# A nanobody against a bacterial glycosyltransferase

Our target was a bacterial glycosyltransferase family 2 protein: MFKISVLIPVYNEFVFVKNDLESLLTWLDKNYAKQYELVIVENGSTDGTLEALHAAAKTHKQLKIYSLAEPSFGNAVRTAILNATGEIGILLNADWIDTNFIKAGALHCKTHDVVIGSKLLDPTLDSRPVVRKIASKSLTFLLQKIFKFEFSDSHGLKAFRLSKIKPIAKKCTLNEIFESELLLRAQYASLKITEIPVAIIETRSPRTSFFGRIFSMFRELFTLHKISKKINK

Our starting nanobody, numbered sequentially like the target, was: QVQLVESGGGLVQAGGSLRLSCAASGFTSSNYFVYWYRQAPGKEREWVAAISSSGDDTEYADSVKGRFTISRDNAKNTVYLQMNSLKPEDTAVYYCYVSSNKSYWGQGTQVTVSA

The two are predicted to dock like this:
Amino acid sequence: MFKISVLIPVYNEFVFVKNDLESLLTWLDKNYAKQYELVIVENGSTDGTLEALHAAAKTHKQLKIYSLAEPSFGNAVRTAILNATGEIGILLNADWIDTNFIKAGALHCKTHDVVIGSKLLDPTLDSRPVVRKIASKSLTFLLQKIFKFEFSDSHGLKAFRLSKIKPIAKKCTLNEIFESELLLRAQYASLKITEIPVAIIETRSPRTSFFGRIFSMFRELFTLHKISKKINK
Amino acid sequence: QVQLVESGGGLVQAGGSLRLSCAASGFTSSNYFVYWYRQAPGKEREWVAAISSSGDDTEYADSVKGRFTISRDNAKNTVYLQMNSLKPEDTAVYYCYVSSNKSYWGQGTQVTVSA
């Protein structure tokens, strides 16, 4: 069993694969030796990302690649968690690799089941476009008010004790708000959850239309409301 | 009321040392992790070091590992950051941070390292 599983969903991240993947693997080799796996879930890329990942895997046996036919960020995260084999899972973003979060998150997972890397704890750490900031805050506000969510962020970087989170992930049914469902179910199951500040730089445009995502999100929020009432009964 | 107060900052020449303290009060127990963060002018606040509630487990950012040492004295509710071999790029406001049921920040202490 590996000490850590680093989990990275990717969609059209050829730049990451060509420029950043080798340095991440070198860093992991130095800091964890052979006690890590790097789980990348390729999510229907059309820019050569998948081909470049397979080429890298020929020379890096710690690199594990899973491929999804159609883009779904939530399903990519679900797939990464469920296929991870390490003690601790570290969910990162391909467009900003935060190795400090790997270290701090893994440390905190010695006593906590979930560590949330929260950009909303320090606004100076959040450089995302204004539209994305508003959407993220609106979702978090709804989670807090309707579902009694106790934390300031439901998306972004996370560290998990995998033996605790995998059973929760298996119960999750939603895609657009998978991470929200995951954290809410973890909270309801009384898992030990904490937050630490991180800087997250996200510069990518949405993969689906903003309004299409809004409809899907509201549909899934309604379903999540039914789920939460069933659990809390 | 929970309060975190940093102290020990100052001006030091490159290669010198400083010891920062974070005094915690208002917690019902010492069962919390303590983090040091720093923020240089014009830059984002970044993590520096962390220590578990027992003091037995520590981690450091790559940029300071081998030069900085975090420790704690739970009898005094105080966490320390010993900073050796200081470089000009270590110049920043240093903050202690505690995550428990809420997020708590100190007001920070300035460290300035001259060339």
């Amino acid at each position: 069993m590996f000490k850590i599983s680093v989990l990275i969903p990717v969609y059209n991240e050829f730049v990451f694969v060509k420029n950043d993947l080798e340095s991440l693997l070198t860093w992991l080799d130095k800091n964890y030796a052979k006690q890590y796996e790097l789980v990348i879930v390729e999510n229907g890329s059309t820019d050569g990302t998948l081909e470049a990942l397979h080429a890298a895997a020929k020379t890096h046996k710690q690199l594990k690649i899973y491929s999804l036919a159609e883009p779904s960020f939530g399903n990519a995260v679900r797939t990464a968690i469920l296929n991870a084999t390490g003690e601790i899972g570290i969910l990162l973003n391909a467009d900003w690799i935060d190795t400090n979060f790997i270290k701090a998150g893994a440390l905190h997972c010695k006593t906590h089941d979930v560590v949330i890397g929260s950009k909303l704890l320090d606004p100076t750490l959040d450089s995302r476009p204004v539209v994305r900031k508003i959407a993220s805050k609106s979702l978090t506000f709804l989670l807090q008010k309707i579902f009694k969510f106790e934390f300031s962020d439901s998306h972004g970087l996370k560290a998990f004790r995998l033996s605790k989170i995998k059973p929760i992930a298996k119960k999750c049914t939603l895609n657009e708000i998978f991470e929200s469902e995951l954290l809410l179910r973890a909270q309801y199951a009384s898992l030990k959850i904490t937050e630490i500040p991180v800087a997250i730089i996200e510069t990518r445009s949405p993969r689906t239309s903003f309004f299409g995502r809004i409809f899907s999100m509201f549909r899934e929020l309604f379903t999540l409301h039914k789920i939460s009432k069933k659990i809390n009964k | 009321q929970v309060q975190l107060v940093e102290s020990g900052g100052g001006l030091v020449q490159a290669g010198g040392s400083l010891r920062l303290s974070c005094a915690a009060s208002g917690f019902t127990s010492s069962n919390y992790f303590v983090y040091w963060y720093r923020q240089a002018p014009g830059k984002e606040r970044e993590w520096v070091a962390a220590i578990s509630s027992s003091g037995d487990d520590t981690e450091y950012a790559d940029s300071v590992k081998g030069r900085f040492t975090i420790s704690r004295d739970n009898a005094k509710n105080t966490v320390y950051l010993q900073m050796n071999s200081l470089k000009p790029e270590d110049t920043a406001v240093y903050y202690c941070y505690v995550s428990s049921n809420k997020s708590y920040w100190g007001q920070g202490t300035q460290v300035t390292v001259s060339a």

All structures and binding effects here are computed predictions, not experimental findings.

## The CDR loops and the target's helix

Trial 1 made T58K in the binder's CDR2, where the threonine only grazed the target's L107. With K58 installed, the model predicted an equivalent binder. Lysine grazed L107 too, apparently adding nothing useful, and the starting design remained the current lead.

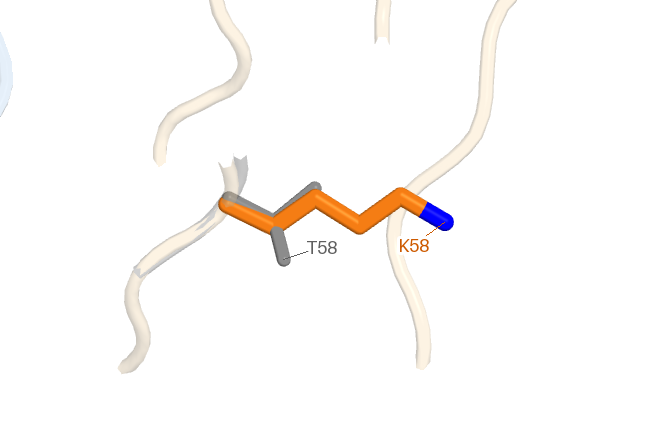
T58K, with no target residue close enough to draw; close-ups show old side chains in gray, new ones in orange and target residues in blue. Each close-up shows one of several predicted models, with close polar atoms joined by dashes; the text goes by what most predictions agree on, which may be fewer bonds.

Trial 2 combined F33Y, D57N, E59S and S103D. The binder's F33, in CDR1, had rested against the target's L107, H108 and T111. In CDR2, D57 had formed a salt bridge with target K110, and E59 had lain against target K103 and L107. In CDR3, S103 had brushed target L121.

The prediction was that this variant would bind far less avidly. It had no reliable pose, so we could read no new contacts. Removing acids beside the target's lysines may have hurt, but no substitution could be singled out.

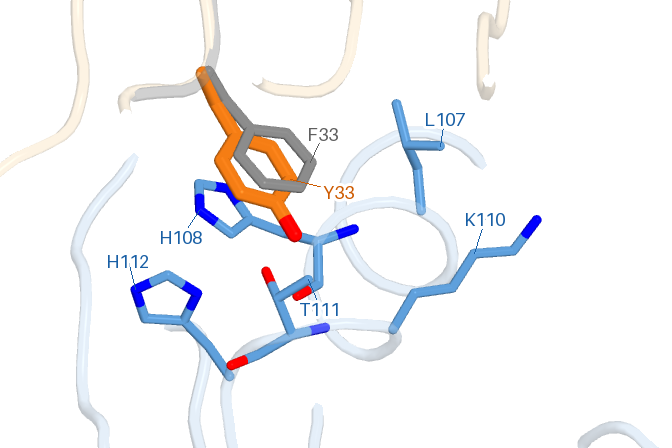
F33Y, laid onto the earlier pose, with target L107, H108, K110, T111 and H112.

Trial 3 tried S103T alone, adding a methyl group to the binder serine that skimmed target L121. Predicted affinity was lower than the current lead's. Threonine made no steady target contact, though losing so faint a touch hardly explained the drop.

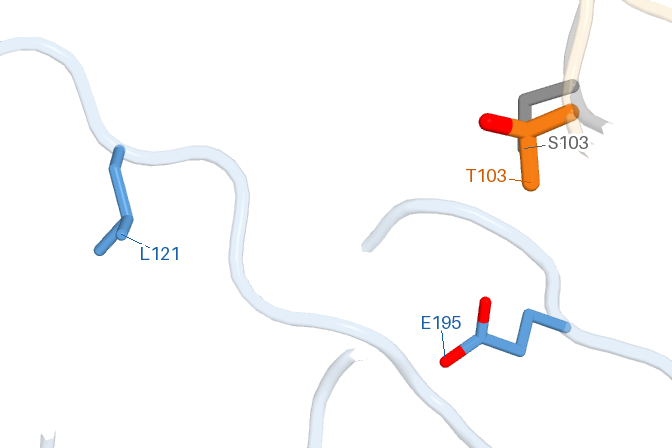
S103T with target L121 and E195.

## Between the helix and the strand

Trial 4 brought together F33Y, Y35F, Y97F and S99T. While the binder's F33 lay on the helix, its CDR1 neighbor Y35 had hydrogen-bonded to target H108 and packed against H108 and I196. In CDR3, Y97 and S99 had both hydrogen-bonded to the backbone of target E195, on a strand. Y97 had also touched target P197, and S99 had bonded to T194.

The model flagged an affinity loss, and the pose shifted. Y33 now met target L107, K110 and T111, F35 met L107 and H108, and F97 met I196 and P197. T99 kept the bond to T194, but the bonds to H108 and E195 were gone.

Elsewhere, binder Y37 lost its bond to the target's P197 backbone, and D57 stopped packing against K110. New backbone bonds, from binder W47 to target N100 and binder S100 to target H112, apparently did not compensate.

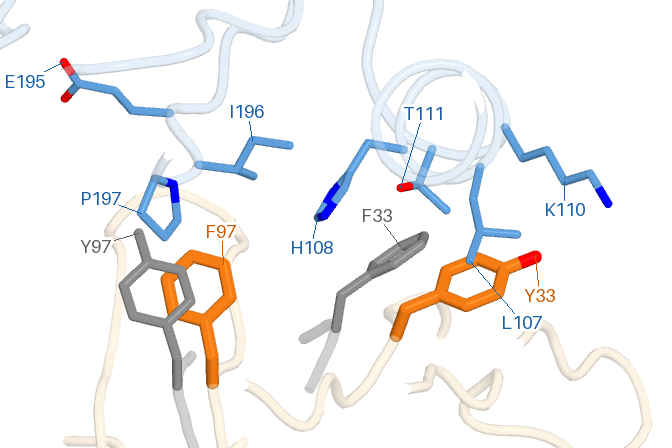
Y97F and F33Y with target L107, H108, K110, T111, E195, I196 and P197.

Trial 5 made Y35V, D57Q, E59V and Y97F. The binder's tyrosines had bonded to target H108 and E195, and its acids had faced target K110 and K103. This variant lost a great deal of predicted affinity and found no dependable pose. Stripping polar contacts from both helix and strand was plausibly too much.

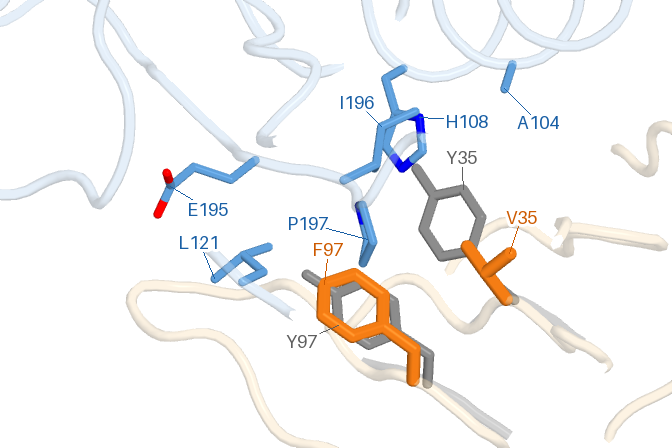
Y97F and Y35V with target A104, H108, E195, I196 and P197.

Trial 6 isolated Y35F, removing only the hydroxyl from the binder tyrosine that bonded to target H108 and touched I196. With F35 installed, we had a predicted inferior binder. The ring still lay against H108, but the hydrogen bond and the I196 contact disappeared. A purely nonpolar side chain may have been a poor neighbor for that histidine.

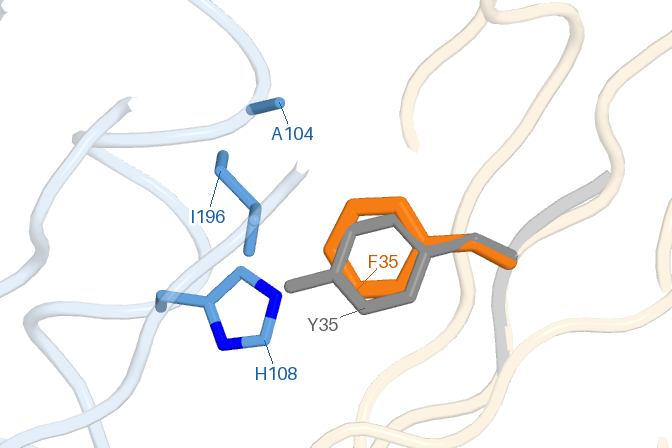
Y35F with target A104, H108 and I196.

Trial 7 combined F33N, Y35W, E59S and S103Y. The binder's F33 and Y35 had shared target H108, E59 had met target K103 and L107, and S103 had grazed L121. This variant was expected to bind much less avidly, and the model could not place it with confidence. Tryptophan may have crowded H108 while asparagine gave up hydrophobic surface, but those were guesses.

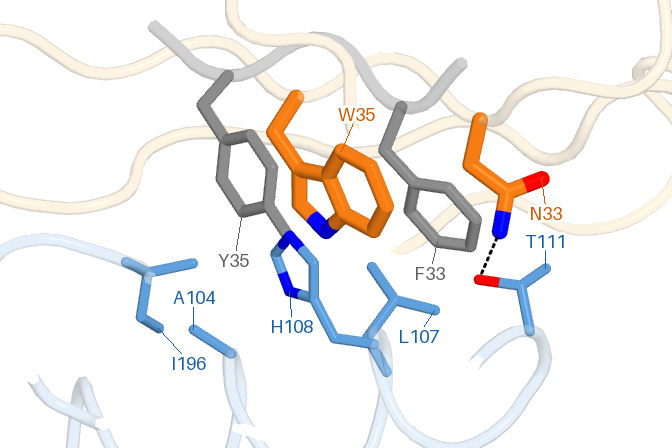
Y35W and F33N with target A104, L107, H108, T111 and I196.

## CDR3 and the helix around L107

Trial 8 made S100N in the binder's CDR3, at a serine with no steady target contact. Predicted affinity was higher than the current lead's. Asparagine made no steady contact either, so the contacts left the gain unexplained; an effect on loop shape was one possibility. We carried S100N forward.

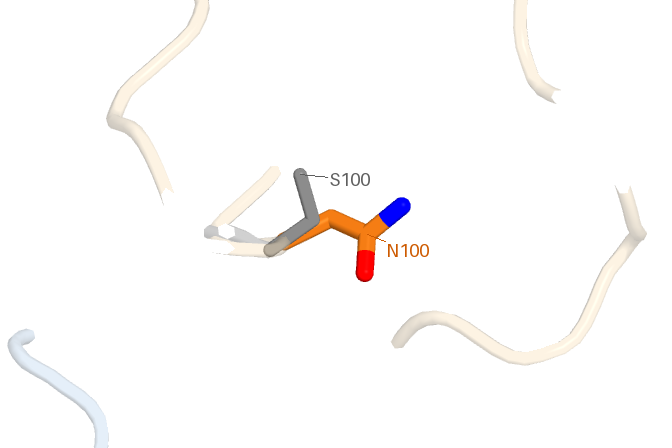
S100N, with no target residue near enough to draw.

Trial 9 added F33V, S52I, S99H and N101T. The binder's F33 had covered target L107, H108 and T111, and S99 had bonded to target T194 and E195. Neither S52 in CDR2 nor N101 in CDR3 had touched the target consistently. The model flagged an affinity gain, and this variant became the current lead, with all its substitutions kept.

The smaller V33 touched only H108, while I52 reached L107, K110 and T111. Isoleucine seemed to take over part of the old ring's job, which made chemical sense: leucine, a threonine methyl and a lysine's carbon chain all offer nonpolar surface. H99 kept a bond to T194 and packed against target F151 and E195, while T101 stayed out of steady contact. Binder D62 also gained a backbone bond to target N100, and Y97 reached I196. We could not credit any one substitution.

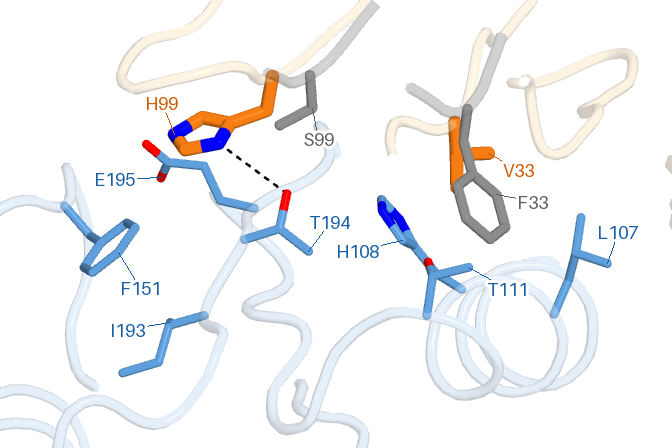
S99H and F33V with target L107, H108, T111, F151, T194 and E195.

Trial 10 made D57G, Y97G, H99F and S103N. The binder's D57 had paired with target K110, and Y97 had gripped the strand at E195, I196 and P197. H99 had met target F151, T194 and E195, and S103 now skimmed E195.

The variant lost heavily in predicted affinity, with no trustworthy pose. Glycine has no side chain and phenylalanine's cannot form ordinary hydrogen bonds, so several anchors probably went at once.

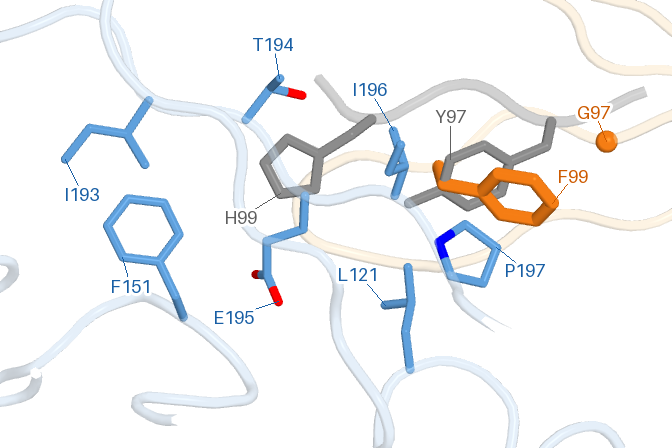
H99F and Y97G with target F151, T194, E195, I196 and P197.

Trial 11 tried I52V, trimming a carbon from the binder isoleucine that spanned target L107, K110 and T111. With V52 installed, the design was computed to be an inferior binder. Valine reached only L107, and binder H99 now rested against target T194 without its hydrogen bond. Isoleucine's extra reach appeared to matter.

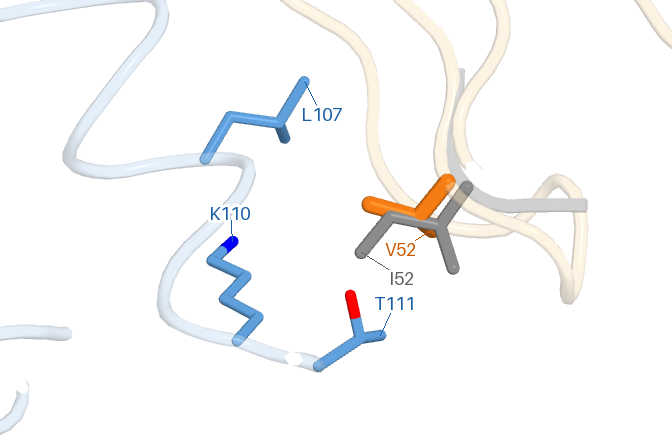
I52V with target L107, K110 and T111.

## Around H108, K110 and E195

Trial 12 combined Y35F, I51V, D57Y and Y97H. The binder's Y35 and Y97 had bonded to target H108 and E195, D57 had paired with K110, and I51 in CDR2 had grazed L107. The model suggested far less avid binding and gave no convincing pose. Y35F had already cost predicted affinity alone, and removing the salt bridge may have compounded that.

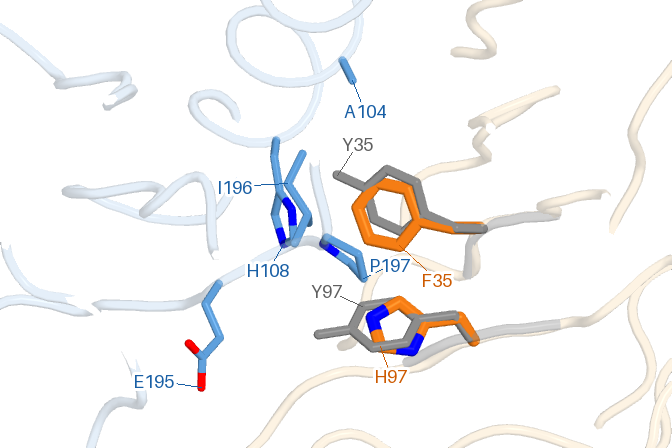
Y35F and Y97H, laid onto the earlier pose, with target A104, H108, E195, I196 and P197.

Trial 13 made N31S, I52R, E59D and S103T. The binder's N31, in CDR1, had touched target T111, and I52 had spanned L107, K110 and T111. E59 had met target K103 and L107, and S103 had brushed E195.

Predicted affinity was much lower than the current lead's, and the pose was uncertain. Arginine may have been repelled by target K110, although S103T had also been unfavorable by itself.

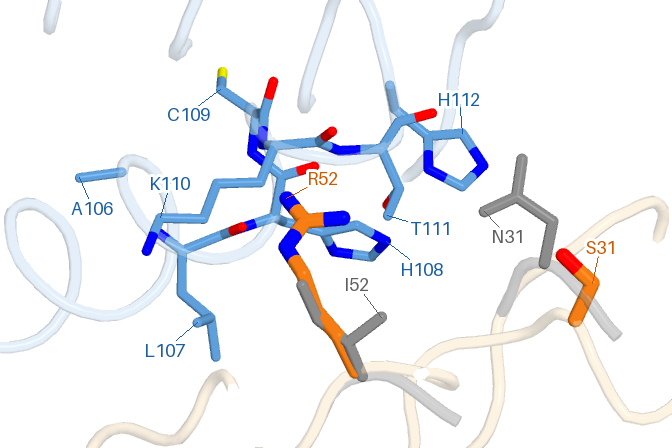
I52R and N31S, laid onto the earlier pose, with target residues including L107, H108, K110 and T111.

Trial 14 tried S103G, removing the binder side chain that lightly touched target E195. The model flagged an affinity loss. Glycine, like threonine earlier, made no steady target contact. With both a larger and a smaller residue faring worse, serine may have suited the shape of CDR3, though the contacts could not establish that.

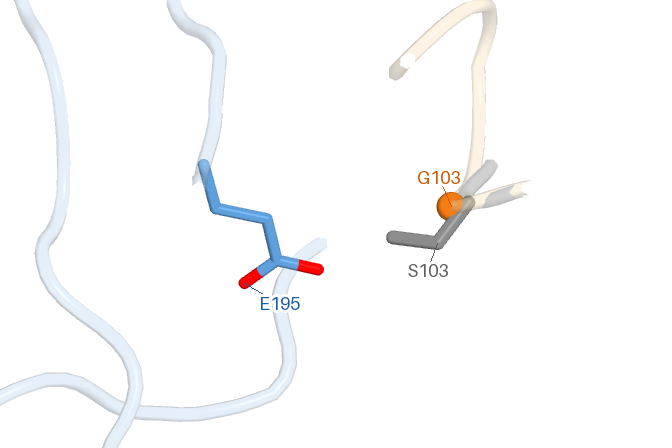
S103G with target E195.

Trial 15 made N31L, where the binder's asparagine lay against target T111. The N31L variant lost predicted affinity. Leucine touched the same threonine, so the contacts offered no explanation; perhaps this spot preferred a polar residue.

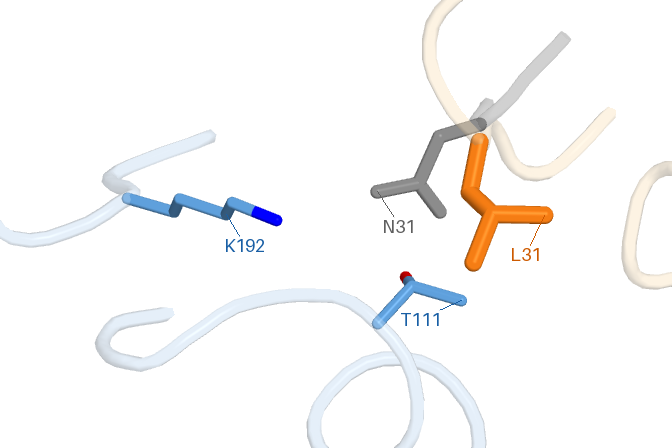
N31L with target T111 and K192.

Trial 16 combined A50S, I51T, I52L and Y97R. The binder's A50 and I51, in CDR2, had grazed target L107, I52 had packed along that helix, and Y97 had held the strand from E195 to P197. With these installed, the model predicted a greatly inferior binder and settled on no reliable pose. Adding polarity near L107 while replacing the ring on the strand may have disturbed both patches.

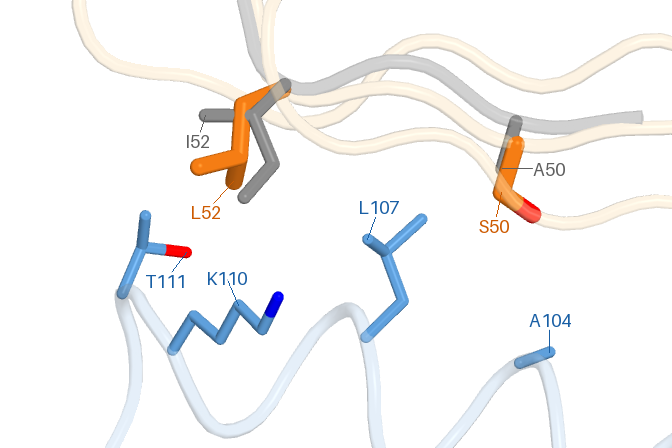
I52L and A50S, laid onto the earlier pose, with target A104, L107, K110 and T111.

Trial 17 made Y35Q, at the binder tyrosine that bonded to target H108 and touched I196. This variant was expected to bind about as before, and the current lead stayed.

Glutamine packed against H108 with neither the hydrogen bond nor the I196 contact. Binder H99 gained packing on target T194, while binder E44 lost its packing on L125, I52 its packing on K110, and D62 its backbone bond to target N100. The H108 bond thus looked dispensable. Since phenylalanine had fared worse, albeit in an earlier design, polarity may have been what counted.

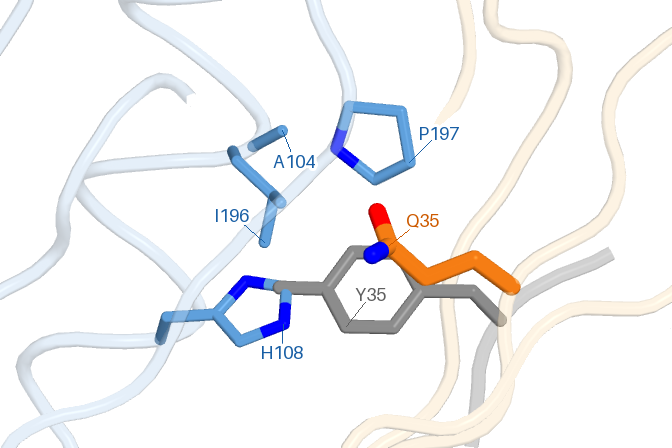
Y35Q with target A104, H108, I196 and P197.

## The whole interface

The best design came from trial 9 and carried F33V, S52I, S99H, S100N and N101T. It had a confidently modelled interface and was predicted to bind far better than the start.

Its sequence was: QVQLVESGGGLVQAGGSLRLSCAASGFTSSNYVVYWYRQAPGKEREWVAAIISSGDDTEYADSVKGRFTISRDNAKNTVYLQMNSLKPEDTAVYYCYVHNTKSYWGQGTQVTVSA

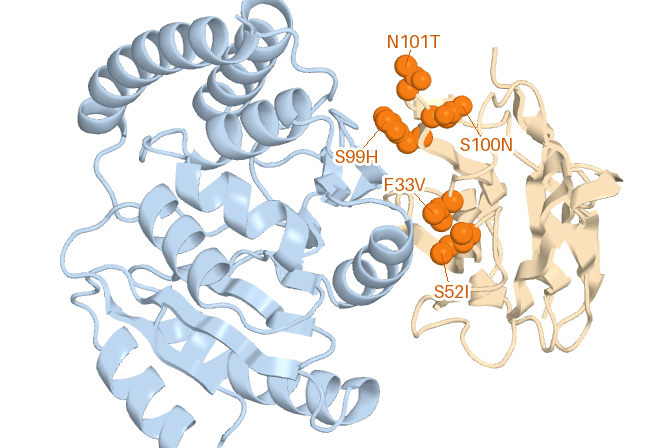
The final complex, with the target pale blue, the binder pale orange and side chains that differ from the start as orange spheres.

So what did this target want? Along its helix, the predictions favored binder I52 reaching across L107, K110 and T111, with V33 and a polar residue at 35, tyrosine or glutamine, beside H108. On its strand, they favored Y97 and H99, which combined ring packing with hydrogen bonds, though neither was tested alone.

The binder's acids D57 and E59 faced target K110 and K103, and every variant altering either fared far worse, always alongside other changes. The untested framework also contributed: binder Y37 and W105 met target P197, E44 met L125, A199 and I200, W47 met N100, K103 and A104, and D62 bonded to W27 and paired with K103.

Finally, the predictions favored asparagine at binder positions 31 and 100 and serine at 103, for reasons the contacts did not reveal. They argued against shortening I52, putting phenylalanine at 35 or leucine at 31, and removing several polar anchors at once.